# Building a Helical Binder for a Restriction Enzyme's Specificity Subunit

The target is restriction endonuclease subunit S, from Bacteria, the subunit that gives type I restriction enzymes their DNA sequence specificity. The site addressed here is mostly helical and chemically mixed. Aromatic and aliphatic side chains offer greasy surface, while lysines, aspartates and asparagines interrupt it with charge and polarity. A binder must cover the first without leaving the second unsatisfied.

The binder is a 65-residue minibinder whose helix 1 and helix 2, with the loop between them, face this surface. Nothing here was made or tested in a laboratory: structures and effects on binding alike are computed predictions. Each mutant is compared with the incumbent, the best design so far, and replaces it only if its predicted affinity is higher.

Target sequence: MRSEWTKKKLSDIADFNPRETIKKGTIAKKIPMDVLRPFYRDISYYVEECFSGGTKFRNGDTIMARITPCLENGKTAQVSILNDGEVGFGSTEYIVFRAKEGITNKDYLYYLVCSPEVRELAIKSMVGSSGRQRVQTDVVKNLEIDVPPLVDQEKIGSFLKSFDDKIALNDRINKNLAA

Starting binder sequence: NNEKLINFYLKLKKEAFEILFSSKFPKLDDEKLKELEEVVEEKAEEFGEISDDELKEIFFFFLIR

Backbone model:
Amino acid sequence: MRSEWTKKKLSDIADFNPRETIKKGTIAKKIPMDVLRPFYRDISYYVEECFSGGTKFRNGDTIMARITPCLENGKTAQVSILNDGEVGFGSTEYIVFRAKEGITNKDYLYYLVCSPEVRELAIKSMVGSSGRQRVQTDVVKNLEIDVPPLVDQEKIGSFLKSFDDKIALNDRINKNLAA
Amino acid sequence: NNEKLINFYLKLKKEAFEILFSSKFPKLDDEKLKELEEVVEEKAEEFGEISDDELKEIFFFFLIR
């Protein structure tokens, strides 16, 4: 295939559910599962409430629903609505992917996570009773994929991002026209 | 209208996405990407009037060659 691409495990290029701290009882920004729109990169809004548990994340992180049918419905997004340096939280049913600095471009990682190779593996890995099936995170961590050099990741990420930026722009215009 | 444009860009994203992440990784030529962006902008000015087959052929030409 491409001579400069290398085979790596997904856990070699991304931190899964990276450790973050929100003191219990602190009012923080929450992104509930029902806020995520099918196959949209952007998160429309957050609610503020006392942290009582759930997954934690920062701007730039990819959050993916791990539970049926939310994953199958395309509830995978990239966080961008927090303040700089802020930690937000959400459903216990998110898997958080964070690009490893110097190895992985965060925009590329979002699109990689959304890709058929990753999504189909994640969906296929699900175990549990009907209506409560969940992704086996270790299966996703150990997925071997071909990873391009960082410069190519940046090109791919920027190209796909341009479409999502247009979607976001037109979504904002629709919202303003309706108001 | 803007809803047609949103659907157009969602379709573009899906198609480009499937091509870029299939087992056939394209050469990322800056000149070809710029030409593709110009074609996309032209179609957007027509409110995204393009068939699925035509879209696939355009992306295949510029991304796979």
């Amino acid at each position: 295939m491409r001579s400069e691409w290398t085979k790596k495990k997904l856990s070699d290029i991304a931190d899964f559910n990276p450790r973050e701290t929100i003191k219990k009882g602190t009012i923080a920004k929450k992104i509930p599962m029902d806020v995520l729109r099918p196959f949209y990169r952007d998160i429309s809004y957050y609610v503020e409430e006392c942290f009582s548990g759930g997954t934690k994340f920062r701007n730039g992180d990819t959050i993916m629903a791990r539970i049926t049918p939310c994953l199958e419905n395309g509830k995978t997004a990239q966080v961008s609505i927090l303040n700089d340096g802020e930690v937000g939280f959400g459903s216990t049913e998110y898997i958080v992917f964070r690009a490893k600095e110097g190895i992985t471009n965060k925009d590329y990682l979002y699109y990689l996570v959304c890709s058929p190779e990753v999504r189909e593996l994640a969906i296929k890995s699900m175990v549990g009773s009907s209506g409560r099936q969940r992704v086996q995170t270790d299966v996703v961590k150990n997925l071997e994929i071909d990873v391009p050099p960082l410069v190519d990741q940046e090109k791919i990420g920027s190209f796909l991002k341009s479409f999502d930026d247009k979607i976001a722009l037109n979504d904002r215009i629709n919202k303003n026209l309706a108001a | 209208n803007n809803e047609k444009l949103i659907n157009f860009y969602l379709k573009l994203k899906k198609e480009a996405f499937e091509i870029l992440f299939s087992s056939k990784f394209p050469k990322l030529d800056d000149e070809k990407l710029k030409e593709l962006e110009e074609v996309v902008e032209e179609k957007a000015e027509e409110f995204g009037e393009i068939s699925d087959d035509e879209l696939k052929e355009i992306f295949f030409f510029f991304l796979i060659r």

## 1. L10M

The substitution L10M, in binder helix 1, exchanges one hydrophobic side chain for another. Predicted affinity increases, and the mutant becomes the incumbent. L10 lies against target Y40 and I167, and M10 touches the same pair. The contacts therefore don't explain the gain; methionine's more flexible side chain may simply suit this spot.

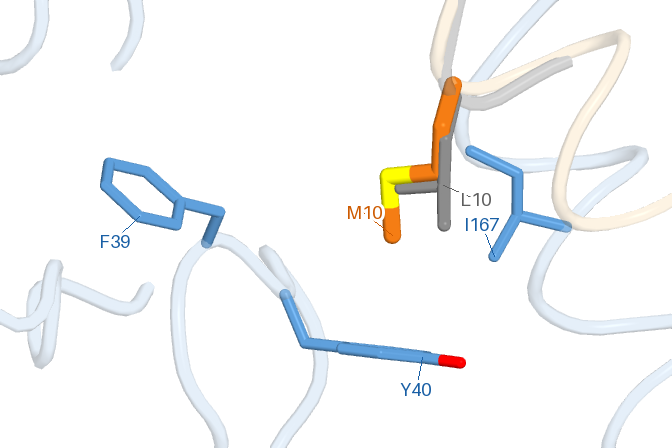
Close-up of L10M, with the old side chain in gray, the new one in orange and target residues F39, Y40 and I167 in blue. These views use one predicted model apiece and draw its polar contacts as dashes; only those that persist from model to model count as bonds in the text.

## 2. K13L/F17Y

Two helix 1 substitutions come together: K13L removes a positive charge, and F17Y adds a hydroxyl to an aromatic ring. Predicted affinity decreases sharply, so the incumbent stays. In the incumbent, K13 forms a salt bridge with target D164 and its side chain hydrogen-bonds to the backbone of F39, while F17 sits among Y111, C114, S115, P116 and L160. The mutant's predicted pose is too uncertain to read new contacts. Leucine cannot replace lysine's charge, which probably hurts, but the share due to F17Y is unknown.

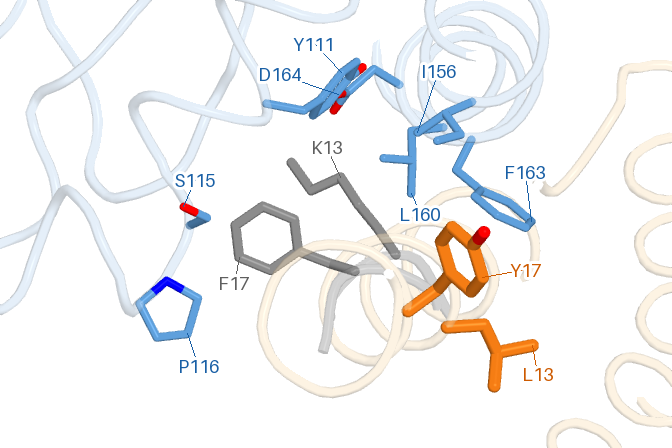
Close-up of K13L and F17Y laid onto the earlier design's pose, near target residues Y111, L160, F163 and D164.

## 3. K24Y

K24Y places an aromatic ring in the binder's loop. Predicted affinity is essentially unchanged, and the incumbent is kept. K24 only grazes target R2, and Y24 finds no lasting partner there. With so little contact before or after, a neutral result is unsurprising.

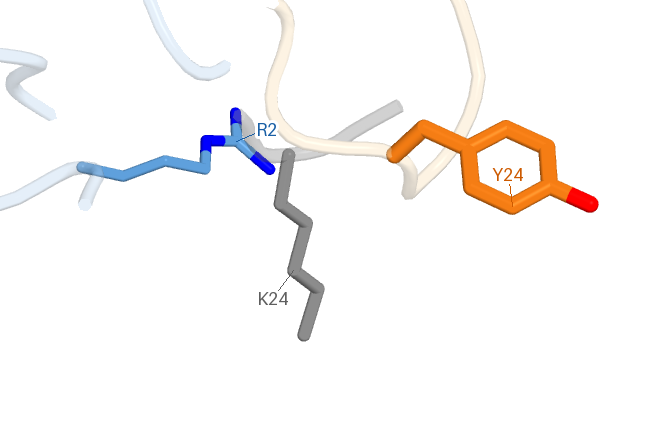
Close-up of K24Y near target residue R2.

## 4. L5E/Y9W/F25W

This mutant combines L5E and Y9W in helix 1 with F25W in the loop. Its predicted affinity decreases, leaving the incumbent in place. L5 rests on target N170, which E5 scarcely reaches. W9 keeps Y9's contacts with K166 and I167 and adds F163, while the backbone of W25 gains a hydrogen bond to R2. Elsewhere, K13 loses its hydrogen bond to the F39 backbone. That loss may outweigh the gains, though the three substitutions cannot be separated.

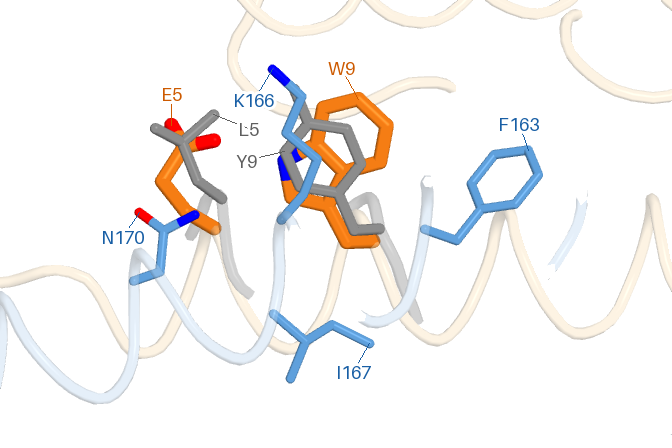
Close-up of Y9W and L5E near target residues F163, K166, I167 and N170.

## 5. E41M

E41M, in helix 2, trades a negative charge for a flexible hydrophobic side chain. The result is a decrease in predicted affinity, and the incumbent stands. E41 makes a salt bridge with target K166. M41 still touches K166 and adds S162 and F163, but it cannot pair with the lysine's charge. Since this substitution stands alone, the likely inference is that the charge pair is worth more here than extra hydrophobic contact.

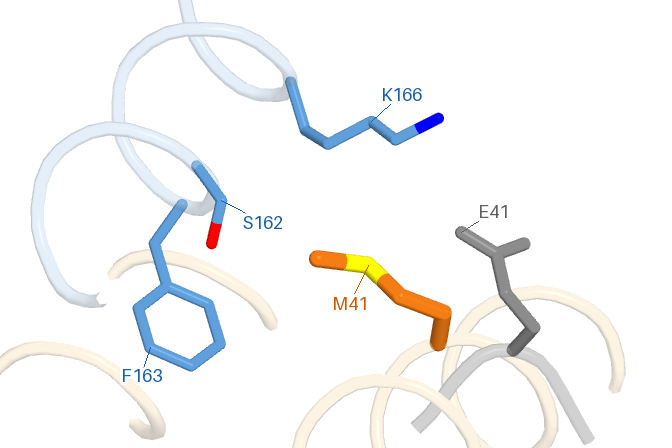
Close-up of E41M near target residues S162, F163 and K166.

## 6. N2P

N2P changes a residue near the start of helix 1. Predicted affinity stays about level, so the incumbent is not replaced. N2 touches target N170 and I173 and hydrogen-bonds to N174. P2 gives up that bond but reaches N170, I173, N174 and L177. The added contact may offset the lost hydrogen bond.

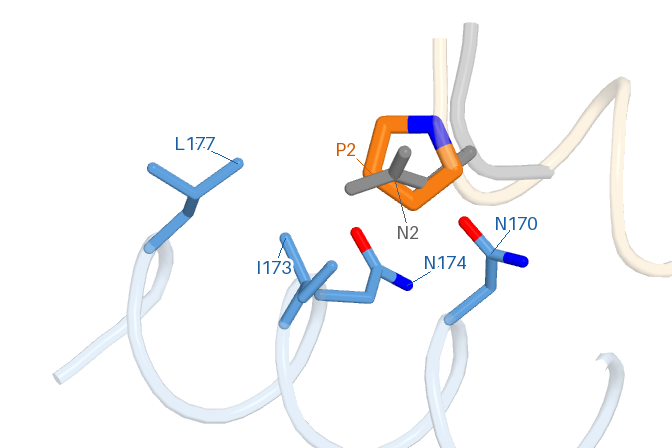
Close-up of N2P near target residues N170, I173, N174 and L177.

## 7. Y9F/L28A/L36F

Here Y9F in helix 1 joins L28A in the loop and L36F in helix 2. Predicted affinity decreases sharply, and the incumbent remains. F9 keeps Y9's contacts with target K166 and I167, and F36 adds F163 to the F159 contact of L36. A28, however, loses the side-chain contacts with K155 and I156 as well as the backbone hydrogen bond to K155. Alanine's small size is a plausible cause, but no single-substitution mutant isolates it.

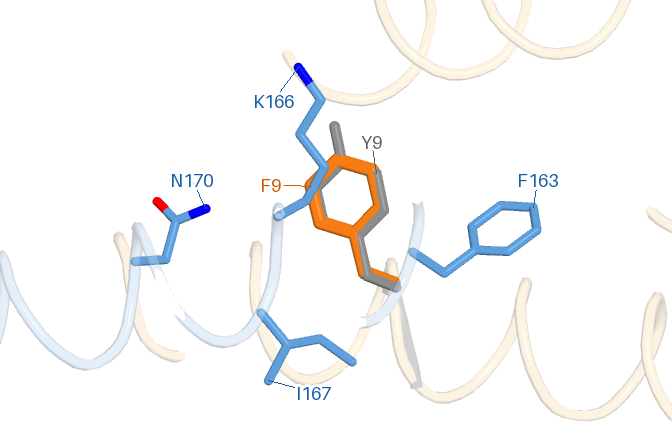
Close-up of Y9F near target residues F163, K166, I167 and N170.

## 8. L20I/K27H/E37F

L20I in helix 1, K27H in the loop and E37F in helix 2 are made together. Predicted affinity increases, and this mutant is the new incumbent. I20 keeps L20's contact with target F159 but exchanges L160 for I156. H27 merely brushes M1. The largest change is at position 37, where E37 had no steady partner and F37 covers F159, S162 and F163. Matching an aromatic ring to this greasy patch may drive the gain, although the trio is untested separately.

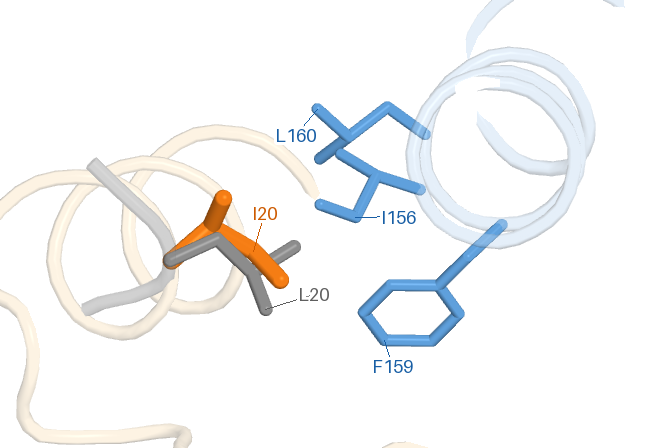
Close-up of L20I near target residues I156, F159 and L160.

## 9. I6R/M10W/F21W

Three helix 1 substitutions, I6R, M10W and F21W, bring in one charge and two large rings. Predicted affinity decreases, so the incumbent holds. On paper the new contacts look good: R6 gains a salt bridge with target D171, W10 adds F39, and W21 keeps F21's partners Y108, Y111, L112 and S115. Yet Y9 loses I167, F17 loses P116, and D30 loses its salt bridge with K155. Bulk may be disturbing neighboring contacts, but the culprit is unresolved.

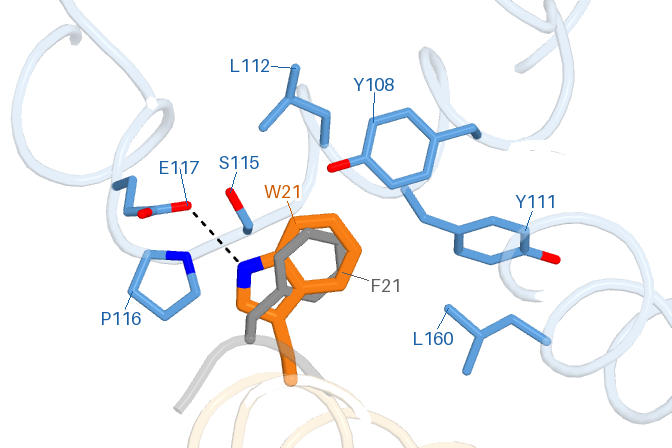
Close-up of F21W near target residues Y108, Y111, L112, S115 and L160.

## 10. D30P/L33R/L36K

All three substitutions, D30P, L33R and L36K, fall in helix 2. Predicted affinity decreases sharply; the incumbent is retained. D30 pairs with target K155, while L33 and L36 both cover F159. None of the replacements makes steady contact, and the whole pose shifts. Placing two positive charges where leucines met an aromatic ring is a likely part of the problem, with the loss of D30's charge another candidate.

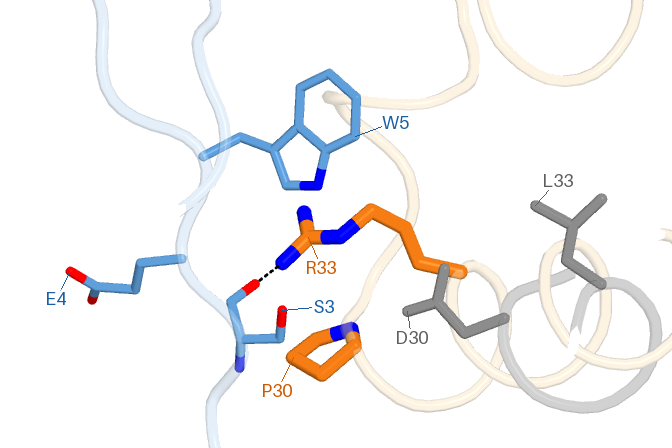
Close-up of L33R and D30P, with the old binder laid onto the new pose, near target residues S3, E4 and W5.

## 11. N2S/S23G/P26K

N2S in helix 1 is paired with two loop substitutions, S23G and P26K. An increase in predicted affinity makes this mutant the incumbent. S2 keeps N2's contacts with target N170, I173 and N174 but loses the hydrogen bond to N174. G23 just reaches R2, and K26 gains a hydrogen bond between its backbone and that of M1. This new bond may help, but the contacts don't settle which substitution matters.

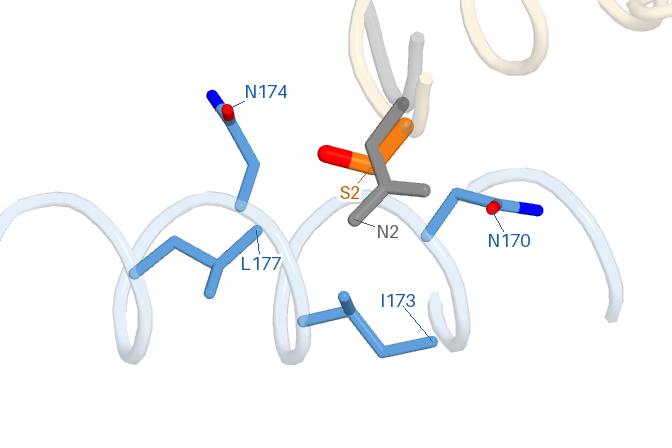
Close-up of N2S near target residues N170, I173, N174 and L177.

## 12. F17N/K26Q/L33F

This mutant carries F17N in helix 1, K26Q in the loop and L33F in helix 2. Predicted affinity decreases, and the incumbent stays. F17 touches target Y111, C114, S115 and P116; N17 keeps only S115 and a side-chain hydrogen bond to the Y111 backbone. Q26 bonds to the M1 backbone through its side chain, and F33 still meets F159. A polar amide is probably a poor substitute for phenylalanine in this largely apolar pocket, though the D30–K155 salt bridge is lost too.

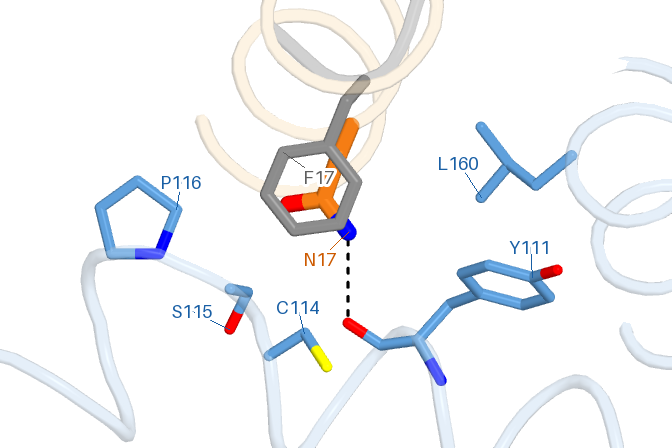
Close-up of F17N near target residues Y111, C114, S115, P116 and L160.

## 13. F17I/L28V

F17I in helix 1 and L28V in the loop both exchange one hydrophobic side chain for another. Predicted affinity increases, giving a new incumbent. I17 keeps F17's contacts with target Y111, C114 and S115, trading P116 for L160. V28 holds K155 and I156 and adds D152, while its backbone hydrogen bond moves from K155 to S3. The D30–K155 salt bridge disappears, so it seems dispensable in this setting. Branched aliphatic side chains appear to fit both places, but their contributions are not separated.

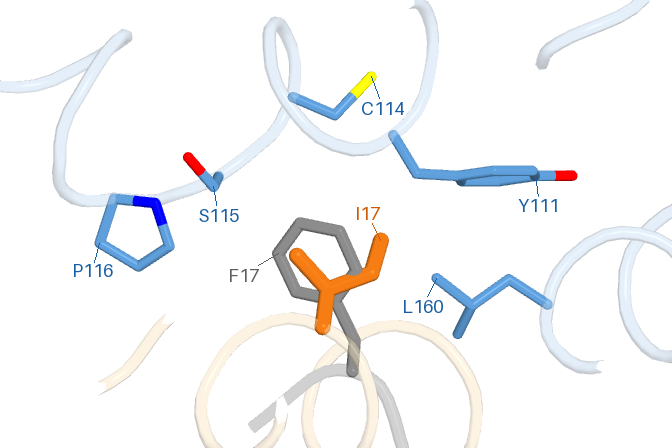
Close-up of F17I near target residues Y111, C114, S115, P116 and L160.

## 14. S2T/M10I/F21L

S2T, M10I and F21L are all in helix 1. Predicted affinity decreases sharply, and the incumbent is unchanged. T2 contacts target I173 and hydrogen-bonds to N174. I10 keeps I167 but loses Y40. L21 touches the same Y108, Y111, L112 and S115 as F21, without an aromatic ring to offer them. The loss of that ring may matter, as may F25's lost contacts with W5 and I156.

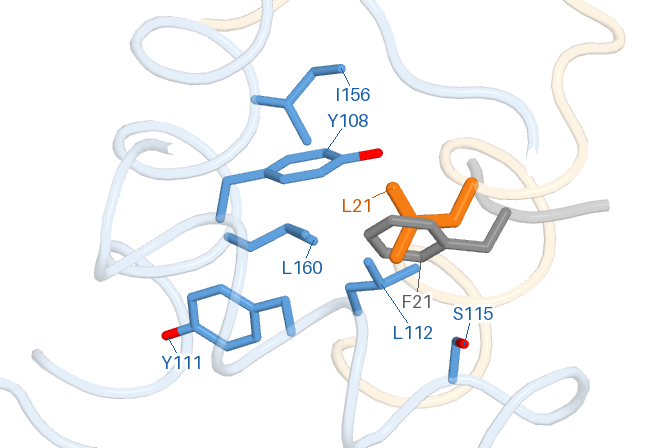
Close-up of F21L near target residues Y108, Y111, L112, S115 and L160.

## 15. Y9P/F21W/V40I

Y9P and F21W change helix 1, and V40I changes helix 2. The mutant shows a sharp decrease in predicted affinity, so the incumbent continues. P9 keeps target I167 but loses K166. W21 retains F21's partners and adds L160, whereas I40 loses V40's contact with F163. Proline is generally unfavorable inside a helix, making Y9P a suspect, but the combination prevents a firm assignment.

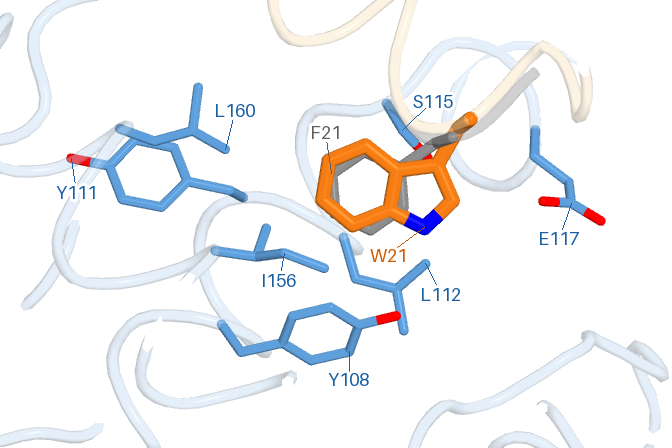
Close-up of F21W near target residues Y108, Y111, L112, S115 and L160.

## 16. K13R/A16V/L36Y

K13R and A16V alter helix 1, while L36Y alters helix 2. Predicted affinity decreases, and the incumbent survives. R13 keeps the salt bridge with target D164 but loses the side-chain hydrogen bond to the F39 backbone. V16 gains firmer contact with F159, which Y36 also still touches. The lost hydrogen bond may contribute, as may V40's lost contact with F163.

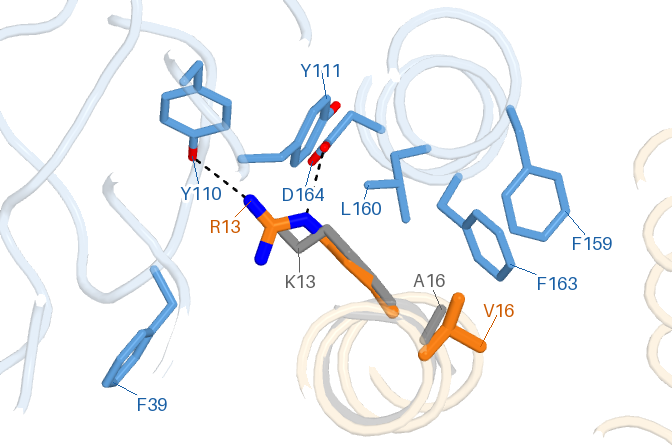
Close-up of K13R and A16V near target residues F39, F159, F163 and D164.

## 17. L12A/L33F/V40L

L12A trims helix 1, while L33F and V40L enlarge side chains in helix 2. Predicted affinity increases, and the mutant becomes the incumbent. A12 still touches target F163, and A16 now reaches it too. F33 holds L33's partners K155 and F159 and adds I156; L40 keeps V40's contact with F163. Better aromatic coverage from F33 is a reasonable inference, but L33F also appeared in the F17N mutant, so its benefit may depend on context.

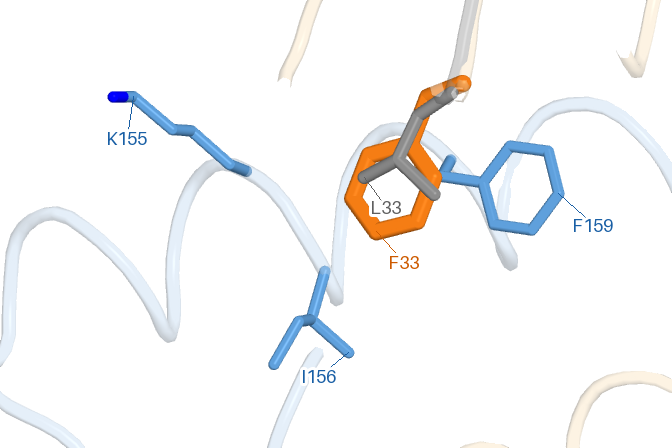
Close-up of L33F near target residues K155, I156 and F159.

## The final design

The L12A/L33F/V40L mutant is the overall best, with predicted affinity far above that of the starting design.

Final binder sequence: NSEKLINFYMKAKKEAIEIIFSGKFKHVDDEKFKELFEVLEEKAEEFGEISDDELKEIFFFFLIR

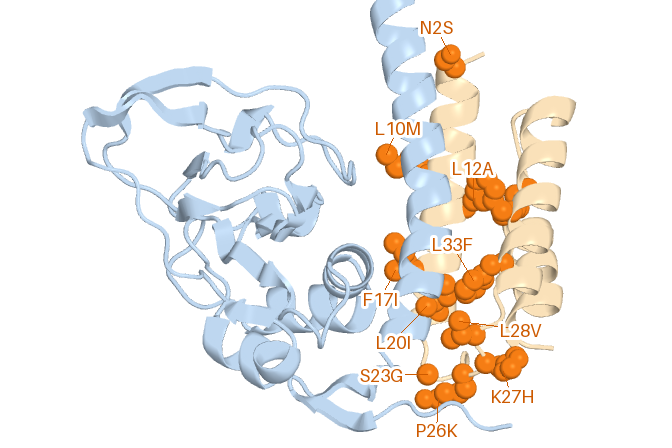
The whole final complex, with the target in pale blue, the binder in pale orange and side chains that differ from the start as orange spheres.

## What this target wants from a binder

The predictions favor a greasy interface pinned by a few charges. Binder E41 should stay acidic to pair with target K166, the clearest charge lesson because E41M was tested alone. K13 looks similarly valuable for D164 and the F39 backbone; both leucine and arginine there accompany decreases, though always with other substitutions.

Around target F159 and F163, helix 2 favors hydrophobic side chains: F33, L36, F37 and L40. Avoid positive charge at 33 and 36. In helix 1, M10 is favored over leucine by a direct comparison, and I17 and I20 suit their apolar surroundings. F21 is best left alone, since tryptophan and leucine there appear only in mutants that decline. Y9 also deserves caution, particularly against proline. In the loop, V28 is favored, while alanine looks too small to keep the contact.

Position 2 is more forgiving: proline is neutral and serine belongs to an improving combination. The D30–K155 salt bridge seems helpful at most, since the design improves without it. Where substitutions traveled together, these are preferences to test one at a time, not settled rules.